# A nanobody against a bacterial HNH domain-containing protein

The starting design is a nanobody that lies across helices and loops of its target, a bacterial HNH domain-containing protein, using its framework as well as its three CDR loops.

Target sequence: MANRWGIPKEVEELVKARDLNCVYCGVSFEKSNGLTKTNPSWEHIINDIRINGPENIALCCRSCNASKGAKKLEIWLESNFCQKKGIGNSTLAPVVLDYLKGK

Starting design: EVQLLESGGGEVQPGGSLRLSCAASGFTFSTAMMSWYRQAPGKQREWVSTINGAGLIAYAESVKGRFTISRDNAKNTLYLQMSSLRAEDTAVYYCAKIGPSRDPSGRRRQEKNYWGQGTLVTVKP

Here is the predicted structure of the unmutated complex.
């Protein structure tokens, strides 16, 4: 529920309603068919804990979260991890695409 | 077609008030997640406030206690009541419709986010 990143509760709930899939790779967080689910992890798109609006707060899967770590998004998107998983324009959520457009 | 039309911007003295409106059409307004953003000259667009279809509201720390977001589902209109305005509030203010990041089926992205053209708020020094 509340996470250790200090994200305000109301932002947390807005993002949960928005992000049903990993914002990077697109994997679903939904429970289904008894299959192992990817649990969502809280993600700051810009790695700055003080930027706590929904434009910077998102849900991503644990593997994307761990791979990106504190890297700048633009650099991480060129990583072998992203290339192997096919992370790019076709998988990125609108919140990430809007950030990349510099708006 | 989704359309968002902001109005209500203008010039105001420090400490003054303005109410912004955003007329919406082309989608089911009552269930949509709606936001206000702003962009000051030379700066990146900044989130101001969000209200979702269930009435959950969040504000940026810089505007808490001074700005109030609201919606009128009968008029398909989003509002931002701004008070105690400061010079740093000077910006173009944008209304946005926020779509889900992905279709629940996972098959493809849901609809993109939609943005209005903005309305200028100037708080004189």
């Amino acid at each position: 529920m509340a996470n250790r990143w200090g994200i305000p509760k109301e932002v947390e709930e807005l993002v949960k309603a928005r992000d049903l899939n990993c914002v990077y790779c697109g994997v679903s967080f939904e429970k289904s068919n008894g299959l192992t689910k990817t649990n969502p992890s809280w993600e700051h798109i810009i790695n700055d804990i003080r930027i706590n609006g929904p434009e910077n707060i998102a849900l991503c899967c644990r593997s994307c979260n761990a791979s990106k770590g504190a890297k700048k998004l633009e650099i991480w998107l060129e990583s072998n991890f992203c290339q192997k998983k096919g992370i790019g324009n076709s998988t990125l959520a609108p919140v990430v695409l809007d950030y990349l457009k510099g708006k | 077609e989704v359309q968002l039309l902001e109005s209500g911007g203008g010039e105001v003295q420090p400490g003054g008030s303005l109410r912004l409106s955003c007329a919406a059409s082309g989608f089911t307004f009552s269930t949509a997640m709606m936001s206000w953003y702003r962009q000051a000259p030379g700066k990146q667009r900044e989130w101001v406030s969000t209200i979702n279809g269930a009435g959950l509201i969040a504000y940026a720390e810089s505007v808490k206690g001074r700005f109030t977001i609201s919606r009128d589902n009968a008029k398909n209109t989003l509002y931002l009541q701004m008070s105690s305005l400061r010079a740093e509030d000077t910006a173009v203010y944008y209304c946005a419709k926020i779509g889900p990041s992905r279709d629940p089926s996972g098959r493809r992205r849901q609809e993109k986010n939609y943005w209005g053209q903005g309305t200028l708020v100037t708080v004189k020094p």

Numbering runs sequentially along each chain and follows no antibody scheme. Binder Met33, Thr50, Asn52 and Leu56 gather around target Leu14, while framework Tyr37 and Trp47 cover the target loop from Gly53 to Glu55. In CDR3, binder Ser101 hydrogen-bonds to target Arg18 and Asp19, and binder Asn113 to target Asp98.

All structures and binding effects here are computed predictions, not measurements. Each candidate adds mutations to the parent, the best binder so far.

## CDR3 and the target loops

Candidate 1 changes aspartate 103 to asparagine and arginine 107 to tyrosine, where neither original residue holds a steady contact. Is it true that binding would be unaffected?

Prediction: No, binding would rise greatly, and this becomes the parent. Asn103 rests on target Gly26 in place of binder Arg102, binder Asn113 and Trp115 gain contacts with target Asp98, and binder Pro104 leaves target Leu20. Tyr107 finds no lasting partner. Removing the charges may let the loop settle differently, but neither mutation can be credited alone.

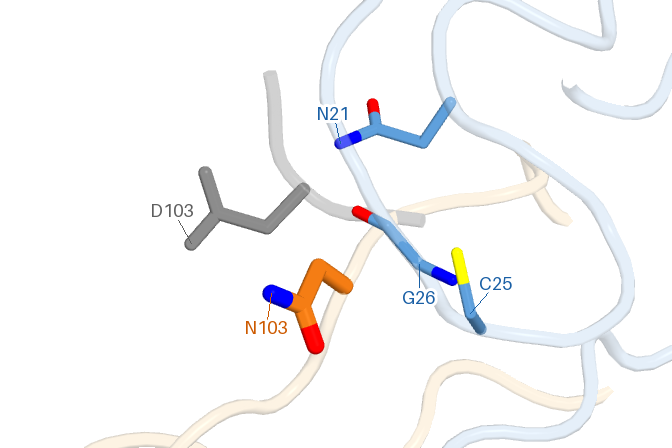
Aspartate 103 to asparagine near target Asn21 and Gly26, with the parent laid onto the new pose (old side chain gray, new orange, target blue). In every panel, a dashed line is a polar contact in that particular model; only those that persist from model to model count as bonds in the text.

Candidate 2 changes glutamine 110 and lysine 112 to glycine. Gln110 bonds to the backbone of target Leu92 and leans on target Leu97; Lys112 grazes target Pro94. Is this a poorer binder than the parent?

Prediction: No, an equivalent binder, so the parent stays. Gly110 loses its contacts and Gly112 still skims target Pro94, suggesting that neither side chain is essential.

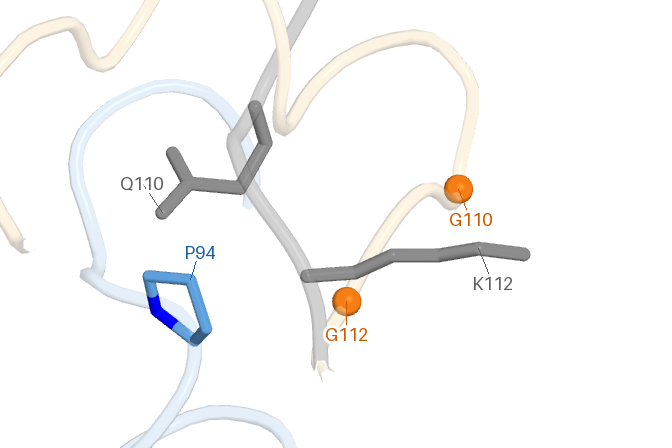
Glutamine 110 and lysine 112 to glycine near target Pro94, with the parent laid onto the new pose.

Candidate 3 pairs serine 101 to threonine with glutamine 110 to glycine. Ser101 makes backbone bonds with target Arg18 and Asn21 and also bonds to target Asp19. For binding, is this an improvement or a regression?

Prediction: A regression. Thr101 adds packing against target Asn21, Val23 and Ala93, but Gly110 loses the glutamine's contacts and binder Trp115 its bond to target Asp98. Threonine's extra methyl may crowd a snug site.

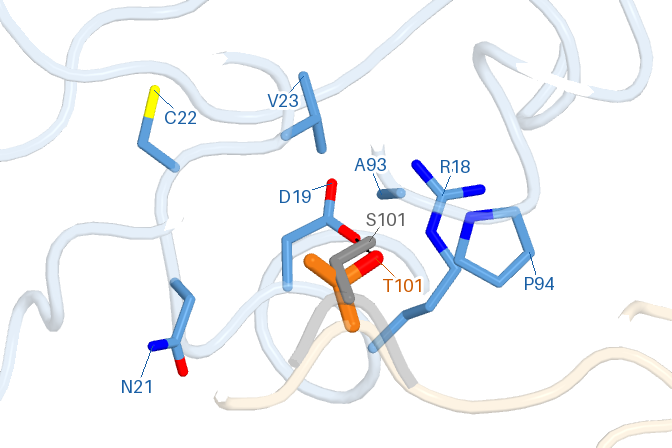
Serine 101 to threonine among target Arg18, Asp19, Asn21 and Ala93.

Candidate 4 combines serine 101 to threonine with proline 104 to glycine. Pro104 rests on target Thr91. Would binding be unaffected?

Prediction: No, it would drop sharply. Thr101 bonds to the backbone of target Leu20 and Asn21, but the pose shifts, Gly104 has no stable contact and binder Trp115 again releases target Asp98. A floppier loop may compound an awkward threonine.

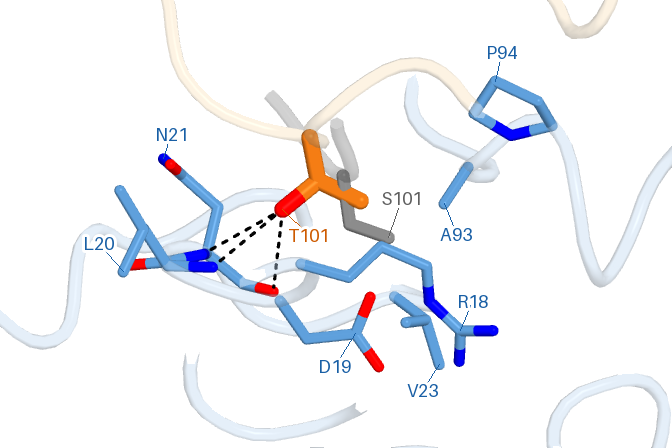
Serine 101 to threonine beside target Arg18, Asp19, Leu20 and Asn21.

Candidate 5 changes glycine 99 to leucine and arginine 102 to lysine. Gly99 only brushes target Arg18 and Pro94, and Arg102 target Asn21. Is this a poorer binder?

Prediction: No, a better binder, and the new parent. Leu99 packs against target Pro94 and Lys102 against target Leu20. Either could help by covering nonpolar surface.

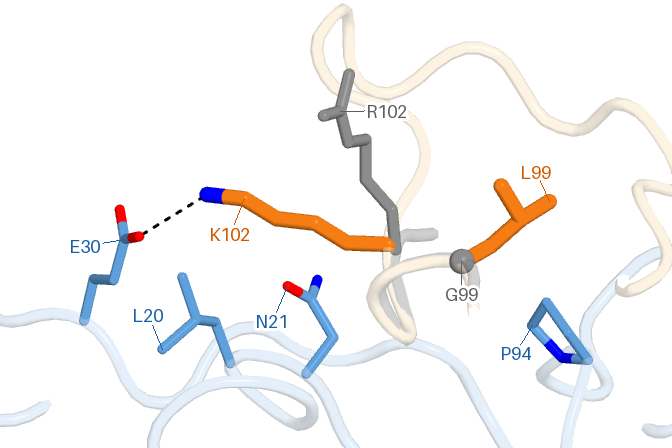
Glycine 99 to leucine and arginine 102 to lysine near target Leu20, Asn21 and Pro94.

Candidate 6 changes proline 100 to tryptophan and arginine 108 to threonine. Pro100 lightly touches target Arg18 and Pro94, and Arg108 target Ser90 and Thr91. Does binding improve or regress?

Prediction: It regresses severely. The binder adopts a different pose, with Trp100 on target Pro8, Glu10, Val11, Gly53 and Pro54, and Thr108 just reaching target Arg50. The bulky ring may not fit the original arrangement.

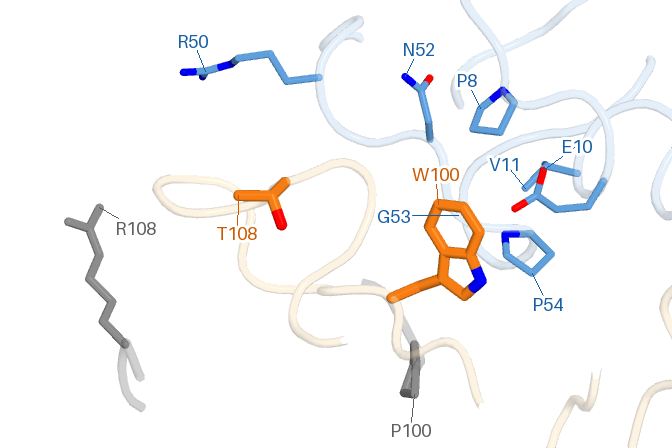
Proline 100 to tryptophan and arginine 108 to threonine near target Val11, Arg50 and Pro54, with the parent laid onto the new pose.

## CDR2, CDR3 and the target helices

Candidate 7 changes leucine 56 to lysine and proline 100 to glutamate. Leu56 lies against target Glu13 and Leu14, while Pro100 makes only glancing contact. Is it true that binding would be unchanged?

Prediction: No, it would fall steeply. Lys56 hardly reaches those residues, and Glu100 only skims target Ala17 and Arg18. Binder Ser101 trades its bond to target Asp19 for one to Asn21, and binder Asn113 stops packing against target Asp98. Lost nonpolar contact and lost proline rigidity are both plausible causes.

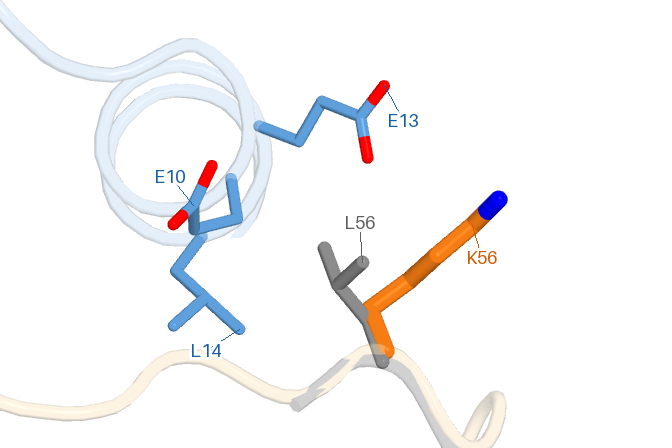
Leucine 56 to lysine beside target Glu10, Glu13 and Leu14.

Candidate 8 changes serine 101 to glutamine and lysine 112 to leucine. Ser101 bonds to target Arg18 and Asp19; Lys112 grazes target Pro94 and Leu97. Is this a poorer binder?

Prediction: Yes, a poorer binder. Gln101 gives up target Asp19 but adds bonds to the target backbone from Leu20 to Cys22, and Leu112 meets target Leu97 and Lys101. With so much gained, the contacts do not readily explain the decline.

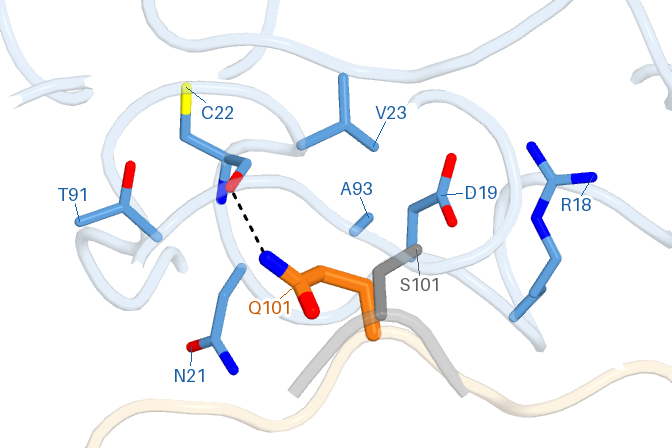
Serine 101 to glutamine among target Arg18, Asp19, Asn21 and Cys22.

Candidate 9 changes proline 100 to aspartate and serine 101 to tyrosine, both beside target Arg18. In terms of binding, is this an improvement or a regression?

Prediction: A large regression. The pose shifts, Tyr101 leaves target Asp19 to lie on Arg18 and Pro94, and Asp100 scarcely touches target Arg18. The ring may be too large for the serine's site, and losing proline may also matter.

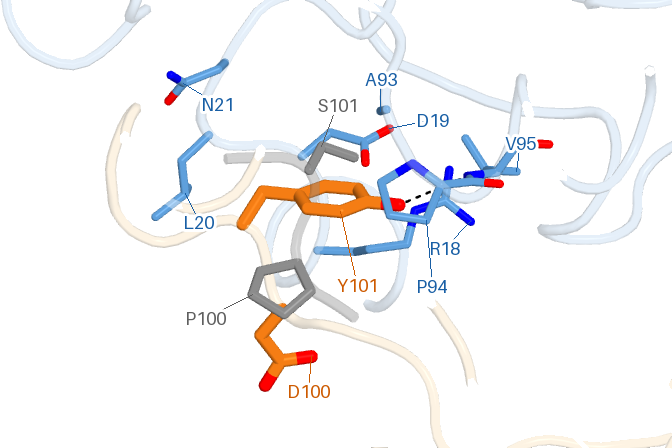
Proline 100 to aspartate and serine 101 to tyrosine near target Arg18, Asp19 and Pro94.

Candidate 10 changes leucine 56 to asparagine and asparagine 113 to histidine. Leu56 covers target Glu13 and Leu14, and Asn113 hydrogen-bonds to target Asp98. Would this leave binding unaffected?

Prediction: No, binding would drop greatly. Asn56 keeps only faint contact. His113 lies against target Pro94, Val95 and Asp98 but bonds to the aspartate only through its backbone. Weaker packing at 56 or the lost side-chain bond could be responsible.

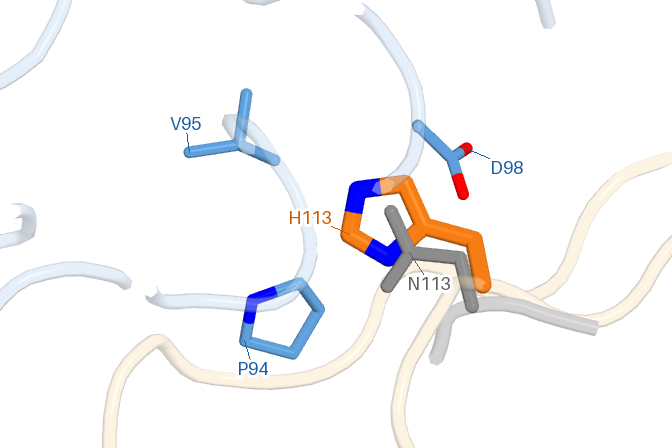
Asparagine 113 to histidine beside target Pro94, Val95 and Asp98.

Candidate 11 changes isoleucine 57 to tyrosine and lysine 112 to isoleucine. Ile57 just reaches target Glu10, and Lys112 target Pro94 and Leu97. Does it bind more poorly than the parent?

Prediction: Yes, far more poorly. The pose shifts, with Ile112 against target Leu97 and Tyr57 brushing target Glu10 and Leu14. New bulk or branching may displace the binder, though the contacts leave the cause unclear.

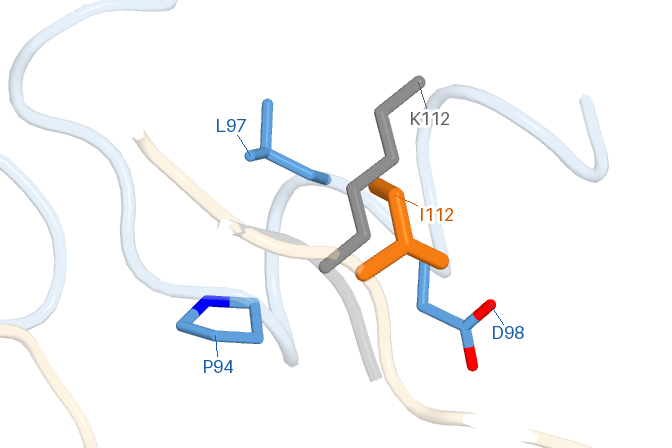
Lysine 112 to isoleucine near target Pro94, Leu97 and Asp98.

Candidate 12 changes leucine 56 to isoleucine and lysine 112 to glycine. Leu56 sits on target Glu13 and Leu14, while Lys112 has only marginal contacts. Is this an improvement or a regression in binding?

Prediction: An improvement, and both mutations carry forward. Ile56 keeps target Leu14, and Gly112 skims the target helix around Asp98, to which binder Asn113 adds a backbone bond. Binder Ser101 exchanges its bond to target Asp19 for bonds to the backbone of target Leu20 and Asn21. Isoleucine probably preserves nonpolar packing, while glycine may let CDR3 settle, although it brought no net gain in candidate 2.

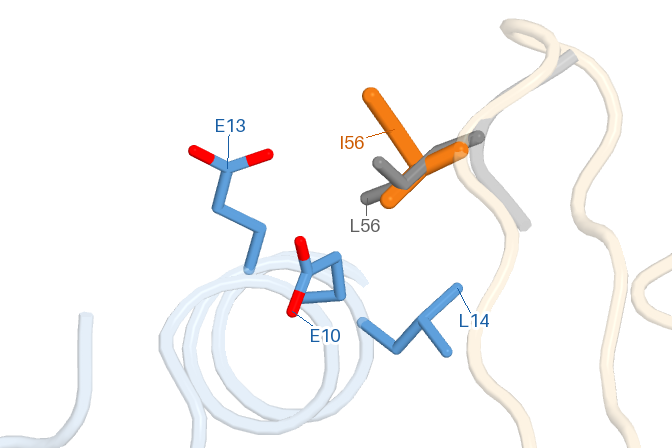
Leucine 56 to isoleucine beside target Glu10, Glu13 and Leu14.

Candidate 13 changes threonine 50 to tyrosine and proline 100 to aspartate. Thr50 presses on target Leu14, and Pro100 grazes target Arg18 and Pro94. Is it true that binding would be unaffected?

Prediction: No, it would drop sharply. No reliable pose emerges, so new contacts are unknown. Tyrosine might overfill the space by target Leu14, and every candidate replacing binder Pro100 fares badly.

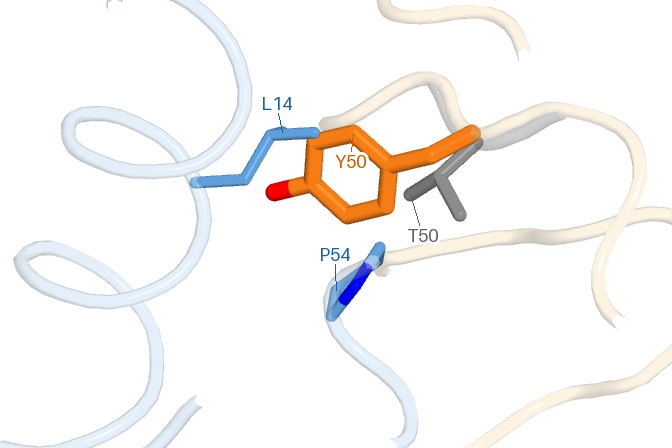
Threonine 50 to tyrosine near target Leu14 and Pro54, with the candidate laid onto the parent's pose.

Candidate 14 changes isoleucine 56 to methionine and serine 101 to glutamate. Ile56 contacts target Leu14, and Ser101 nestles along the target from Arg18 to Asn21. Is this a poorer binder?

Prediction: Yes, a much poorer one, whose placement is too uncertain to describe. Glutamate might crowd the loop and repel target Asp19, but methionine's share cannot be separated.

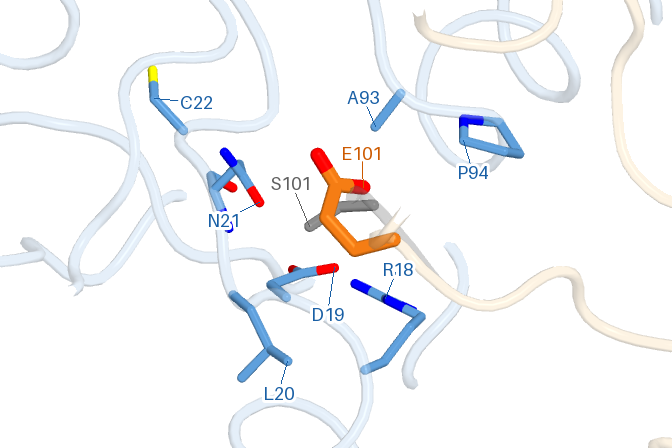
Serine 101 to glutamate with target Arg18, Asp19, Leu20 and Asn21.

## The flanks of CDR3

Candidate 15 changes glutamine 110 to tyrosine and glutamate 111 to threonine. The Gln110 backbone bonds to target Lys101, and Glu111 brushes target Asp98 and Lys101. Does binding improve or regress?

Prediction: Neither; it performs on par, and the parent stays. Tyr110 rests on target Asn89, Thr111 skims target Leu97 and Lys101, and binder Lys64 gains a salt bridge with target Glu10. These may simply offset the lost bond.

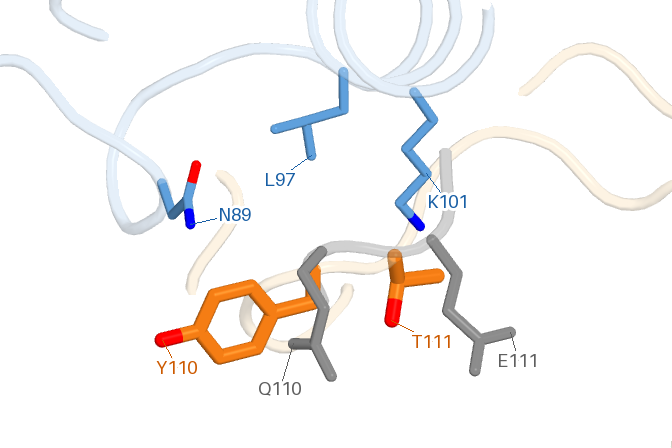
Glutamine 110 to tyrosine and glutamate 111 to threonine near target Asn89, Leu97 and Lys101.

Candidate 16 alters the same pair beside target Lys101: glutamine 110 to arginine and glutamate 111 to asparagine. Would binding be unaffected?

Prediction: Yes, essentially unaffected, and the parent is kept. Both new residues touch the target only lightly, which suggests a tolerant edge of the interface.

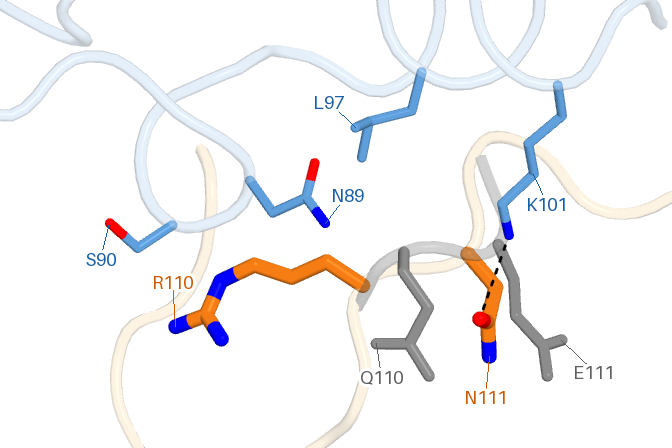
Glutamine 110 to arginine and glutamate 111 to asparagine near target Asn89, Leu97 and Lys101.

Candidate 17 changes leucine 99 to glycine and glycine 112 to lysine, restoring their starting identities. Leu99 covers target Pro94, and Gly112 skims the same helix. Is this a poorer binder?

Prediction: Yes, a poorer binder. Both residues make only slight contact, and binder Asn113 loses its backbone bond to target Asp98. This suggests that Leu99, Gly112 or both contribute.

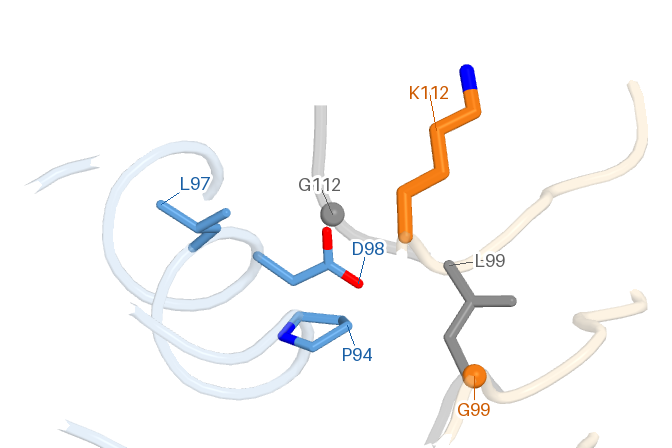
Leucine 99 to glycine and glycine 112 to lysine near target Pro94, Leu97 and Asp98.

## The whole interface

The best design is candidate 12, predicted to bind far better than the start. It carries Ile56, Leu99, Lys102, Asn103, Tyr107 and Gly112.

Final design: EVQLLESGGGEVQPGGSLRLSCAASGFTFSTAMMSWYRQAPGKQREWVSTINGAGIIAYAESVKGRFTISRDNAKNTLYLQMSSLRAEDTAVYYCAKILPSKNPSGYRRQEGNYWGQGTLVTVKP

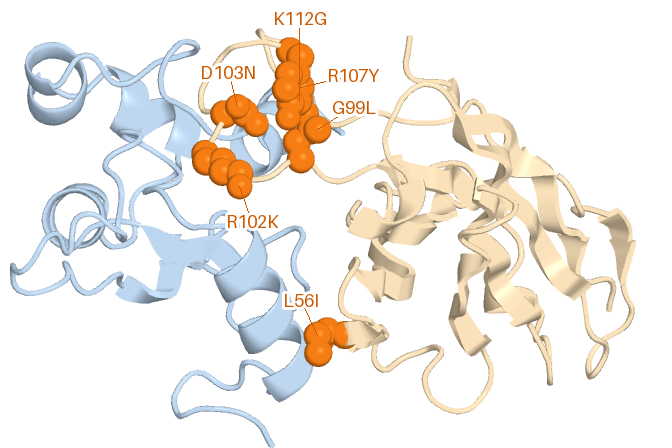
The final complex, target pale blue and binder pale orange, with side chains that differ from the start as orange spheres.

The predictions favor a binder that surrounds target Leu14 with Met33, Thr50, Asn52 and a branched nonpolar residue at 56, while its framework aromatics cover the target loop around Pro54. In CDR3 they favor proline at 100, a small serine at 101 bonding along the target loop after Arg18, and asparagine at 113 facing target Asp98. Leucine at 99 over target Pro94, neutral Asn103 and flexible Gly112 also belong to the favored design, though each arrives with a partner mutation.

Binder positions 110 and 111 appear to tolerate variety. With the same caution about paired mutations, the predictions disfavor replacing Pro100, enlarging Ser101, making 56 polar, adding bulky rings at 50, 57 or 113, and putting branched nonpolar side chains at 112. Extra contacts alone do not assure better predicted binding, especially when the pose moves.